User: I have two sequences to work from.
Target, a Bacteroidota YceI-like domain-containing protein that binds lipids or polyisoprenoids: MTKFSIQPESSTVNWTGKKILGLHTGTISIESGYLSFENEDLTGGEIVIDMKSIIITDIKDPKISQDFLDHLNHDDFFSTHQFKTAKLVITHAEKTEEKYKITGDLTIKDITNPVSFITSVEIFTDFLHALGEIVIDRTLYNMKYGSGKFLPNLGDKLIHDDFVLQFKLIGQNSMP
Starting binder, a 79-residue minibinder: MLKFKTVKEALKFARKYVPSLTKATEREAKKLKEGQISVWFSPDKKYAVKLKREKDGILVSIYIKRGRRYYKIAESLLQ

This is the structural model for those sequences.
């Protein structure tokens, strides 16, 4: 079994949230993580996200940006004062050609749901590089603000229930 | 191990293997903090370049893909 420890400072997670008339983007940091391999096949792993690290990248006005960040941290969304981390536990990985179909348990706000996504993984002699995208339905984690599933007739106040994470992971072999 | 005196020289060498490297790549390499890694792939994924910020420079490693793994074929430290 080969274990690659995720290097947070070399890894990135970009998020995108959409509404009817536009979108917002930003970043969030990985706190820690690892990916496990058997005979060059991905078999498991764990990624811990620092929920206190949300950054908004598309809003220039500092007051508007801070207001939006306060909203994301609020109990109607991530409630980050109470739930400081989110965690993905990889439960299954199926290799197809040069990519993996990953299945895992994602916990946000102490609520756990399965997720599935595609990840490309490139293994180097001394590190790994992984790229992928996860689409998450925020309403499965009790983030219902602006959702058409729960609040009808929102018009242009409607916020998409899906948010998208685009990630790049750098992992280093944790055993010499 | 090959040594290069400038980022420009190292990227010129690396472009022999990864022609898609650009001036934006050089600017991103200069922003790396100690210990940080950045990786760049050729369009066909046959080659890759790793840039790592060391205490005294940027380590440039060139890799070629053989089977399922990338193997290092050249390495140099930039200052």
């Amino acid at each position: 079994m080969t274990k690659f420890s995720i290097q947070p400072e070399s890894s990135t997670v970009n998020w995108t949230g959409k509404k009817i008339l536009g979108l917002h983007t930003g970043t969030i940091s990985i706190e820690s993580g690892y990916l496990s391999f058997e005979n060059e096949d991905l078999t498991g792993g764990e990624i811990v996200i620092d929920m206190k690290s949300i950054i908004i990248t598309d809003i220039k006005d500092p007051k508007i940006s801070q207001d939006f960040l306060d909203h994301l941290n609020h109990d109607d969304f991530f409630s980050t004062h109470q739930f400081k981390t989110a965690k993905l536990v990889i439960t299954h990985a199926e290799k197809t050609e040069e990519k993996y179909k990953i299945t895992g348990d994602l916990t946000i706000k102490d609520i756990t749901n399965p997720v599935s996504f595609i990840t490309s993984v490139e293994i180097f002699t001394d590190f790994l590089h992984a790229l992928g995208e996860i689409v998450i339905d925020r309403t499965l984690y009790n983030m219902k603000y602006g959702s058409g599933k729960f609040l009808p007739n929102l018009g242009d106040k409607l916020i998409h229930d899906d948010f998208v994470l685009q990630f790049k992971l750098i992992g280093q072999n944790s055993m010499p | 191990m090959l040594k290069f005196k400038t980022v420009k020289e190292a990227l010129k060498f690396a472009r022999k293997y990864v022609p898609s490297l650009t001036k934006a790549t050089e600017r991103e390499a200069k922003k790396l903090k100690e210990g940080q890694i950045s990786v760049w792939f050729s369009p066909d994924k046959k080659y890759a370049v790793k840039l790592k910020r060391e205490k005294d420079g940027i380590l440039v490693s060139i890799y070629i893909k053989r089977g399922r793994r990338y193997y290092k074929i050249a390495e140099s430290l930039l200052q």
Where does the binder sit?

Model: Four binder strands and a loop cover a mixed patch of the target. Its centre is Glu122, Ile123, Phe124, Phe127 and His129, with Asp126 alongside. One edge holds Glu9, Ser10, Lys168 and Ile170; the other holds Glu40, Lys95 and Glu98. Every structure here, and every gain, loss or tie, is a computational estimate, not a measurement. Each round is compared with the parent, the best design so far.

User: Round one combines Gly35 to Phe, Gln36 to Glu and Tyr63 to Phe. On strand 1, Gly35 lies lightly against target Gln7 and Ser10, while Gln36 packs on Glu9 and hydrogen-bonds to its backbone. On strand 3, Tyr63 packs on Phe124 and Phe127 and hydrogen-bonds to Asp126. Are these mutations predicted to make the binder stick better to the target?

Model: No, predicted binding is far worse, and the parent stays. No reliable placement emerges, so there are no new contacts to read. Glu36 would probably meet repulsion from Glu9, but the three mutations can't be separated.

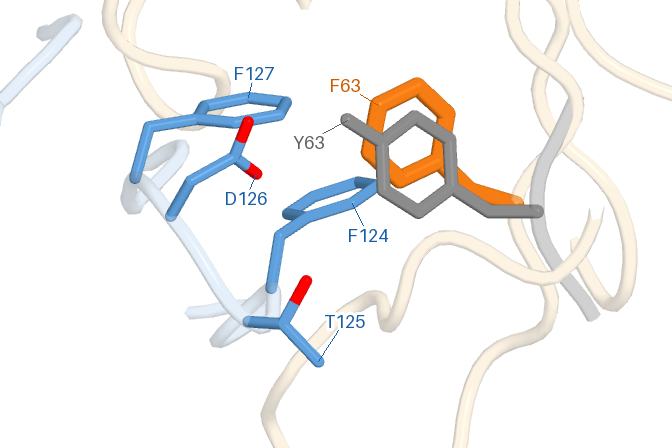
Tyr63 to Phe on the parent's pose, near target Phe124, Thr125, Asp126 and Phe127; old side chain gray, new one orange, target residues blue. Only one of the repeated predictions is pictured each time, with dashes for its possible hydrogen bonds; the description keeps to bonds found in a majority of the models.

User: Next, Phe41 to Asn with Tyr70 to Ile. Phe41, on strand 1, packs on Glu122, Phe124 and His129. Tyr70, on strand 4, packs on Glu122 and Phe124, and pairs backbone to backbone with Ile123 and Thr125. Does this strengthen predicted binding?

Model: No, it is predicted to get much weaker, so the parent is unchanged. Asn41 only grazes Glu122 and His129. Ile70 still packs on Glu122 and Phe124, but its backbone pairing is gone, as is the Lys65 salt bridge with Glu98. Small, polar Asn probably covers this patch poorly, though the pair shares the result.

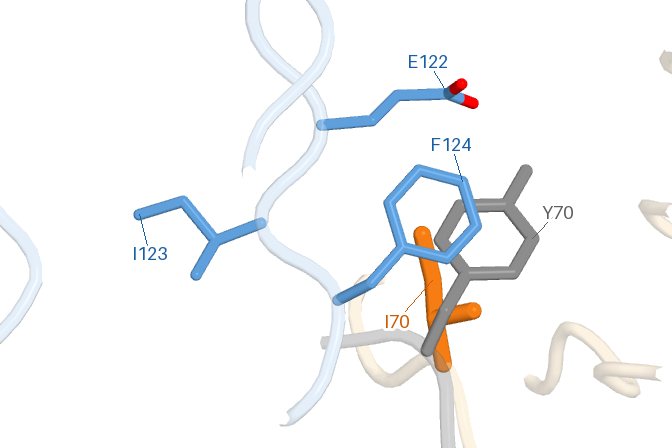
Tyr70 to Ile beside target Glu122, Ile123 and Phe124.

User: I'm curious whether Ile37 to Thr, Arg69 to Lys and Tyr70 to Glu are predicted to hold the target more firmly than the parent does. Ile37 packs on Ile170 and its backbone hydrogen-bonds to Ser10; Arg69 forms a salt bridge with Glu40 and packs on Ile123; Tyr70 is as before.

Model: No, far less firmly, by prediction, and the parent remains. The modelled complex has no dependable arrangement. A negative charge at 70 would likely be unwelcome beside Glu122, but no single mutation can be blamed.

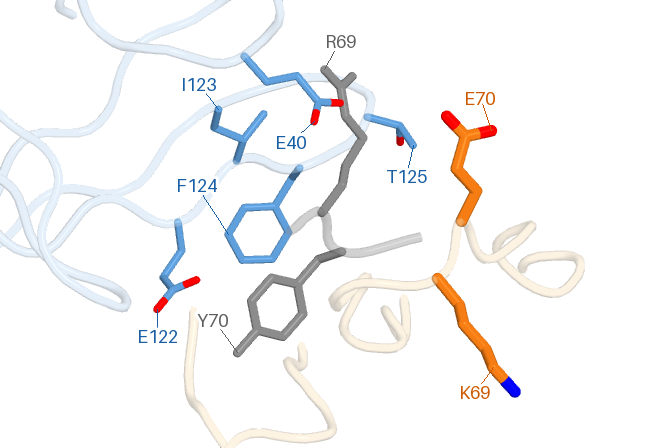
Tyr70 to Glu and Arg69 to Lys on the parent's pose, with target Glu40, Glu122, Ile123, Phe124 and Thr125.

User: Would the binder be expected to do better or worse after Gly35 to Asn, Gln36 to Leu and Tyr70 to Trp? That changes the light touch at Gln7 and Ser10, the hydrogen bond to Glu9's backbone, and the Tyr70 contacts again.

Model: Much worse, according to the predictions; the parent holds. The binding pose can't be trusted, so new contacts are unknown. Leu36 can't make Gln36's side-chain hydrogen bond, which may contribute, but the round doesn't isolate it.

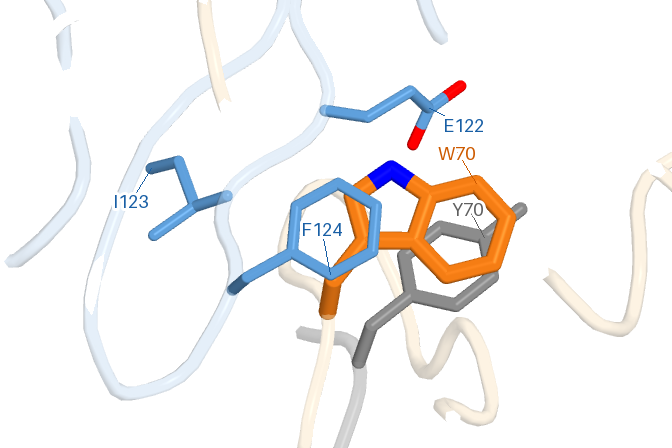
Tyr70 to Trp on the parent's pose, with target Glu122, Ile123 and Phe124.

User: How does Gly35 to Asn with Lys50 to Arg look? Lys50, on strand 2, forms a salt bridge with Asp126 and packs on Phe127. Gly35 is still at the Ser10 edge.

Model: Unremarkable: predicted binding is about the same, so neither mutation is carried forward. Arg50 keeps both the salt bridge and the packing, and Asn35 lightly touches Glu9 and Ser10. The retained positive charge probably explains why Arg substitutes well for Lys.

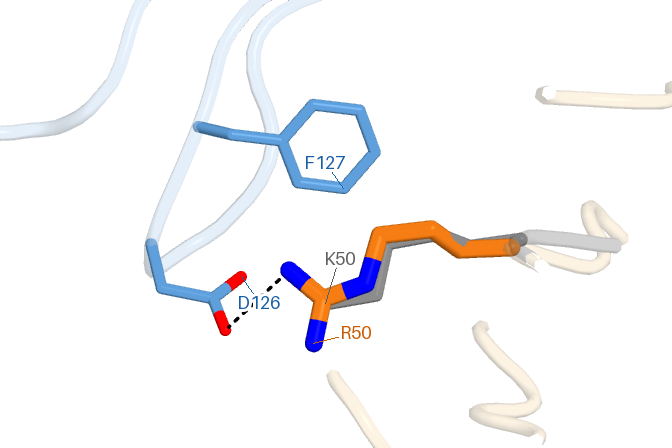
Lys50 to Arg next to target Asp126 and Phe127.

User: Which describes the variant with Gly35 to Asp, Gln36 to Asn and Val39 to Met, by prediction: a stronger binder than the parent, or a weaker one? Val39 packs on Phe127 and His129; Gly35 and Gln36 sit by Ser10 and Glu9.

Model: A much weaker one, as predicted, and the parent stays. Its position on the target is left unresolved. Asp35 would add negative charge near Glu9, a plausible problem, but the other two mutations may matter as much.

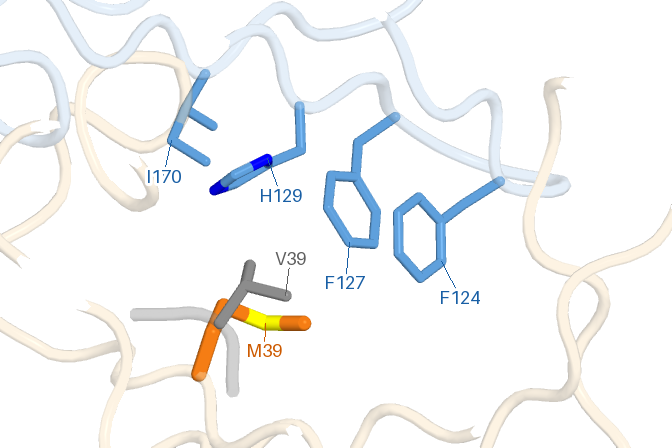
Val39 to Met on the parent's pose, among target Phe124, Phe127, His129 and Ile170.

User: Do Phe41 to Tyr, Arg69 to His and Tyr70 to Asn together improve predicted binding? They alter the packing on Glu122, Phe124 and His129, the Glu40 salt bridge, and the Tyr70 packing.

Model: No, predicted binding stays roughly where it was, and the parent is kept. Tyr41 keeps Phe41's packing and adds a hydrogen bond to His129. His69 loses the salt bridge but packs on Phe124 and hydrogen-bonds to Thr125's backbone. Asn70 keeps the backbone pairing, packs on Phe124 and hydrogen-bonds to Glu122. The new polar contacts may offset the lost ones.

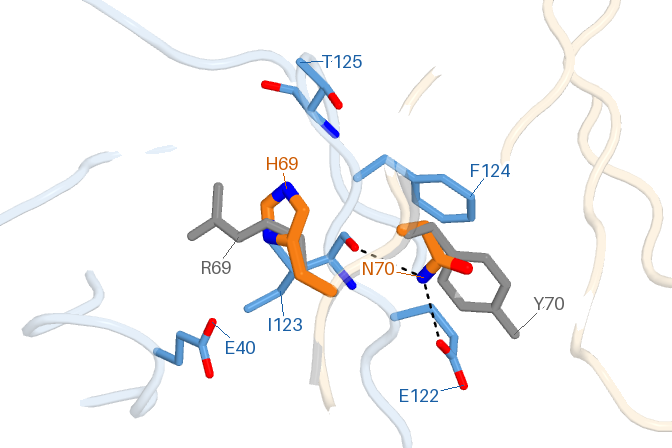
Tyr70 to Asn and Arg69 to His, with target Glu40, Glu122, Ile123, Phe124 and Thr125.

User: Does Phe41 to Trp with Glu75 to Asp strengthen predicted binding? Phe41 packs on Glu122, Phe124 and His129; Glu75, on strand 4, has no steady contact with the target.

Model: Yes, it is predicted to strengthen, and this design becomes the parent, carrying Trp41 and Asp75. Trp41 packs on the same three residues. Nearby, Arg68 gains a salt bridge with Glu40, while Arg69 trades its own for a hydrogen bond to Asn39's backbone. Trp's larger aromatic surface is a likely source of the gain, since Asp75 also lacks steady contact, but the two weren't tested apart.

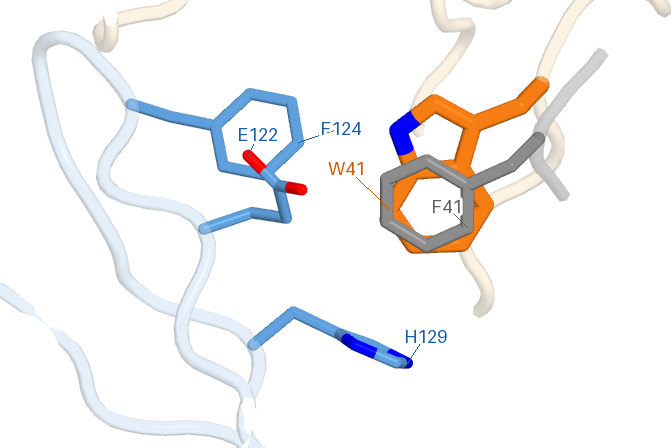
Phe41 to Trp against target Glu122, Phe124 and His129.

User: From this parent, are Ile37 to Phe, Arg68 to Lys and Arg69 to Gln predicted to give a firmer hold on the target? Ile37 packs on Ile170; Arg68, in the loop, packs on and salt-bridges Glu40 despite nearby Lys95; Arg69 packs on Ile123 and hydrogen-bonds to Asn39's backbone.

Model: No, the predicted hold is far less firm, so the parent stands. Phe37 keeps its backbone bond to Ser10 and packs on both Phe127 and Ile170. Gln69 packs on Ile123 and Phe124. Lys68, however, keeps only the unfavourable closeness to Lys95. Losing the Glu40 salt bridge probably hurts, though it may not account for so large a drop.

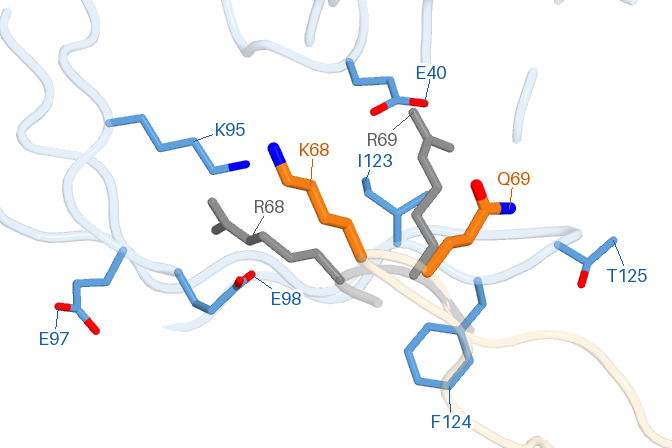
Arg68 to Lys and Arg69 to Gln, with target Glu40, Lys95, Glu97, Glu98, Ile123, Phe124 and Thr125.

User: Would predicted binding be better or worse after Ile37 to Tyr, Val39 to Pro and Tyr47 to Met? Ile37 packs on Ile170, Val39 on Phe127 and His129, and Tyr47, on strand 2, has no steady target contact.

Model: Better, by prediction. The new parent carries all three alongside Trp41 and Asp75. Tyr37 packs on Gln7, Phe127 and Ile170, hydrogen-bonds to Gln172 and keeps its backbone bond to Ser10. Pro39 adds Phe124 to its packing, and Ser38 gains a hydrogen bond to Lys168. Tyr37's size and polar group plausibly help, but credit belongs to the set; Met47 makes no steady contact.

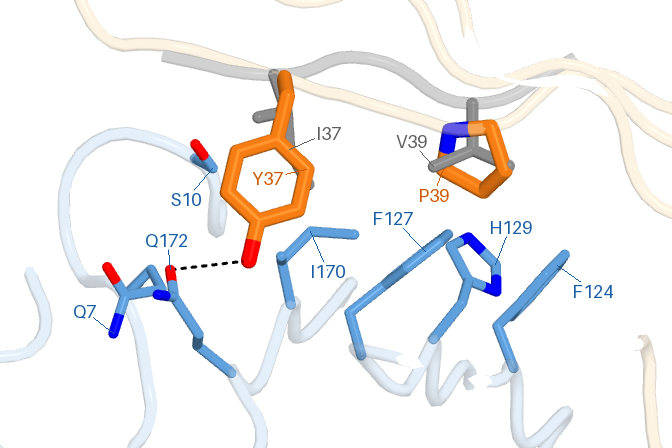
Ile37 to Tyr and Val39 to Pro, near target Gln7, Ser10, Phe124, Phe127, His129, Ile170 and Gln172.

User: How does Arg68 to Lys with Lys72 to Tyr look? In this parent, Arg68 packs on Glu40, salt-bridges Glu98 and hydrogen-bonds to Glu97's backbone. Lys72, on strand 4, salt-bridges Asp126, and its backbone bonds to Thr125.

Model: Poor: predicted binding deteriorates, and the parent stays. Lys68 again keeps only its proximity to Lys95. Tyr72 holds the backbone bond and packs on Thr125 but loses the salt bridge. Two lost charge pairs probably explain the decline, in unknown shares.

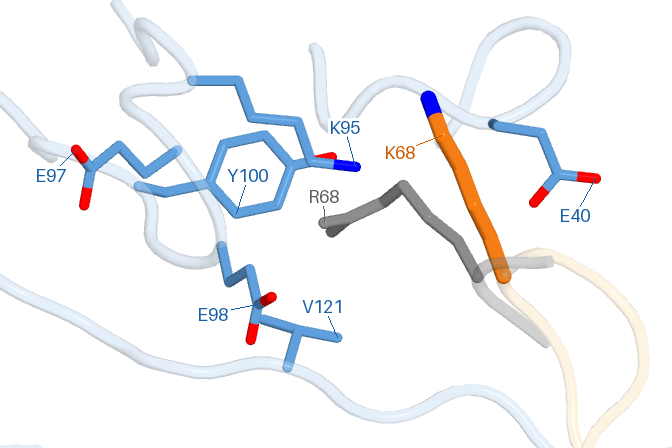
Arg68 to Lys near target Glu40, Lys95, Glu97, Glu98, Tyr100 and Val121.

User: Is the Ala48 to Ile plus Tyr70 to Phe variant predicted to be a stronger binder than the parent, or a weaker one? Ala48, on strand 2, packs on Phe124; Tyr70 packs on Glu122 and Phe124 and holds its backbone bonds to Ile123 and Thr125.

Model: A far weaker one, the predictions say, so the parent is retained. No credible docked arrangement results. The bulkier Ile48 may crowd Phe124, but Phe70 could equally be responsible, and the parent's contacts don't settle it.

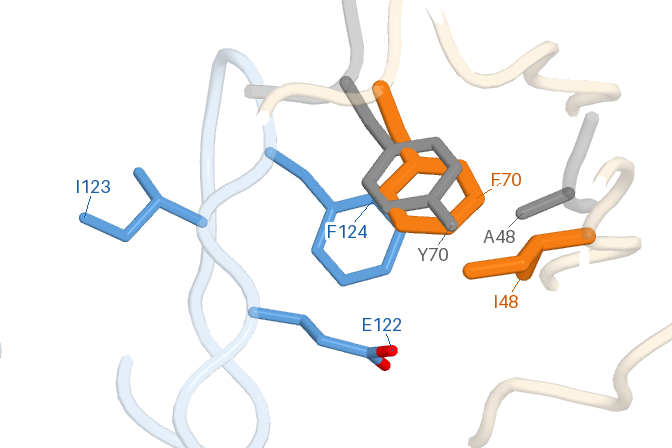
Tyr70 to Phe and Ala48 to Ile, with target Glu122, Ile123 and Phe124.

User: Are Gln36 to Met and Tyr37 to Asn predicted to make the binder stick better? Gln36 packs on Glu9 and bonds to its backbone; Tyr37 spans Gln7, Phe127 and Ile170 and bonds to Gln172.

Model: No, predicted binding is far worse, and the parent remains. Met36 still packs on Glu9 but loses the hydrogen bond. Asn37 bonds to Gln7 and keeps its backbone bond to Ser10, yet no longer packs on Phe127 or Ile170. Asn is probably too small and polar there, with Met36 a possible contributor.

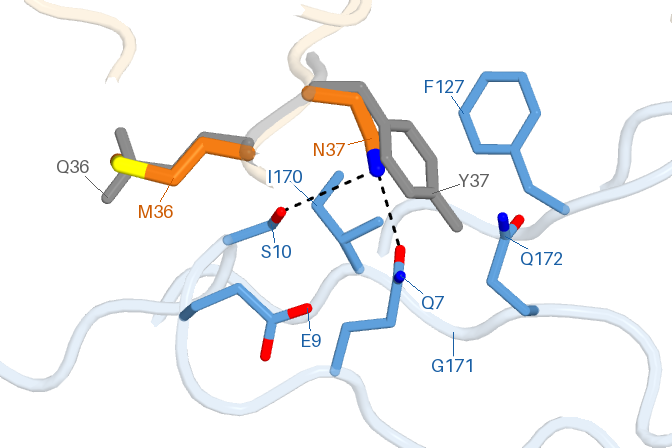
Tyr37 to Asn and Gln36 to Met around target Gln7, Glu9, Ser10, Phe127, Ile170, Gly171 and Gln172.

User: Does the trio Tyr37 to Met, Ser38 to Asn and Arg69 to Gln strengthen predicted binding? Tyr37 is as just described, Ser38 hydrogen-bonds to Lys168, and Arg69 now only packs on Ile123.

Model: No, it is predicted to stay about the same, so the parent is unchanged. Met37 packs on Ile170 and Gln172 and keeps the backbone bond to Ser10. Asn38 still bonds to Lys168, and Gln69 still packs on Ile123. Met's long nonpolar side chain probably makes up for much of Tyr's lost contact.

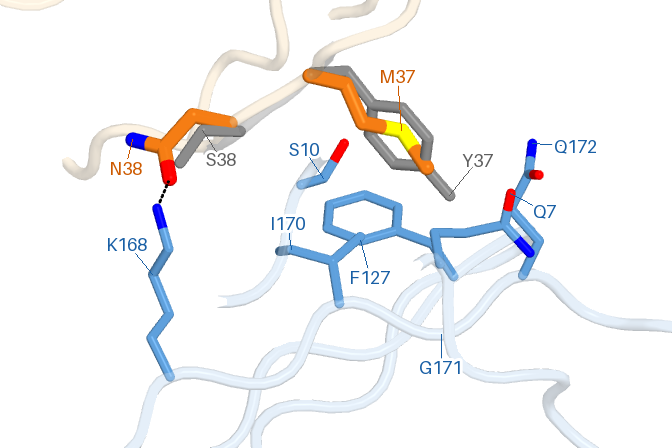
Tyr37 to Met and Ser38 to Asn, with target Gln7, Ser10, Phe127, Lys168, Ile170, Gly171 and Gln172.

User: And are Gly35 to Ala and Arg68 to His predicted to hold the target more firmly than the parent does? Gly35 lightly touches Glu9 and Ser10; Arg68 has its Glu40, Glu97 and Glu98 contacts.

Model: No, far less firmly, as modelled, and the parent stays. The interface can't be placed with confidence. His68 is shorter and less reliably charged than Arg, so weaker pairing with Glu98 is likely, but Ala35 can't be excluded.

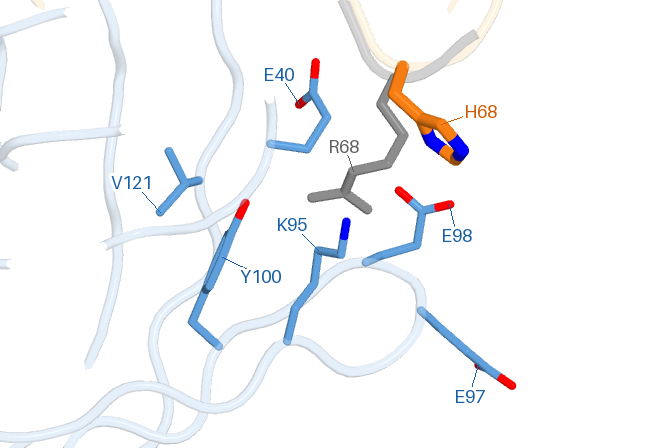
Arg68 to His on the parent's pose, near target Glu40, Lys95, Glu97, Glu98, Tyr100 and Val121.

User: So which design finishes on top?

Model: The one from the Tyr37, Pro39 and Met47 round, which also carries Trp41 and Asp75. It is predicted to bind far better than the start, with a confidently modelled interface.
Final binder: MLKFKTVKEALKFARKYVPSLTKATEREAKKLKEGQYSPWWSPDKKMAVKLKREKDGILVSIYIKRGRRYYKIADSLLQ

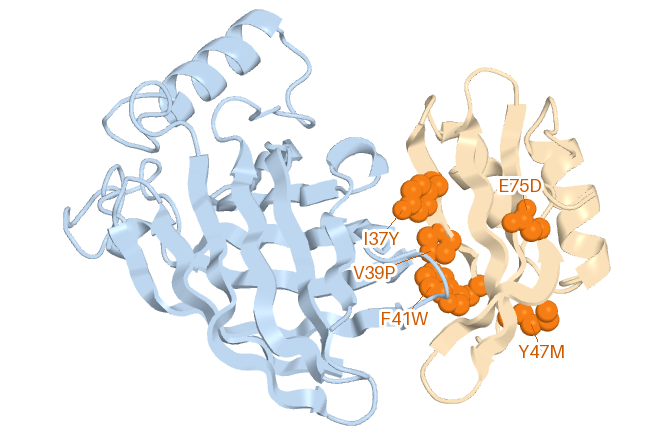
The whole final complex, target pale blue and binder pale orange, with side chains that differ from the start as orange spheres.

User: What does this target want from a binder?

Model: The predictions favor a broad aromatic at 41 over Glu122, Phe124 and His129: Trp appears in a gain, Tyr in a tie, and Asn in a large loss. At 37, they favor a long side chain reaching Ile170. Tyr and Met fare well there by prediction, while Thr and Asn appear in losing sets; Phe does too, but alongside Lys68, so size alone guarantees nothing. Pro39 is promising but unproven by itself.

Charge matters at the edges. Keep Arg68 facing Glu40 and Glu98, since both Lys rounds and the His round lose in the predictions. Keep a positive residue at 50 for Asp126; Lys72 probably serves the same partner. Position 69 is more forgiving: His and Gln each appear in a predicted tie.

Be cautious at Gln36, where all four replacements sit in losing sets, and at Tyr70, where only Asn, in company, holds level. Gly35 tolerates Asn in one round, but Phe, Asp and Ala all fall in losing ones. Avoid adding negative charge near Glu9 or Glu122, and treat each mixed round as a clue, not proof.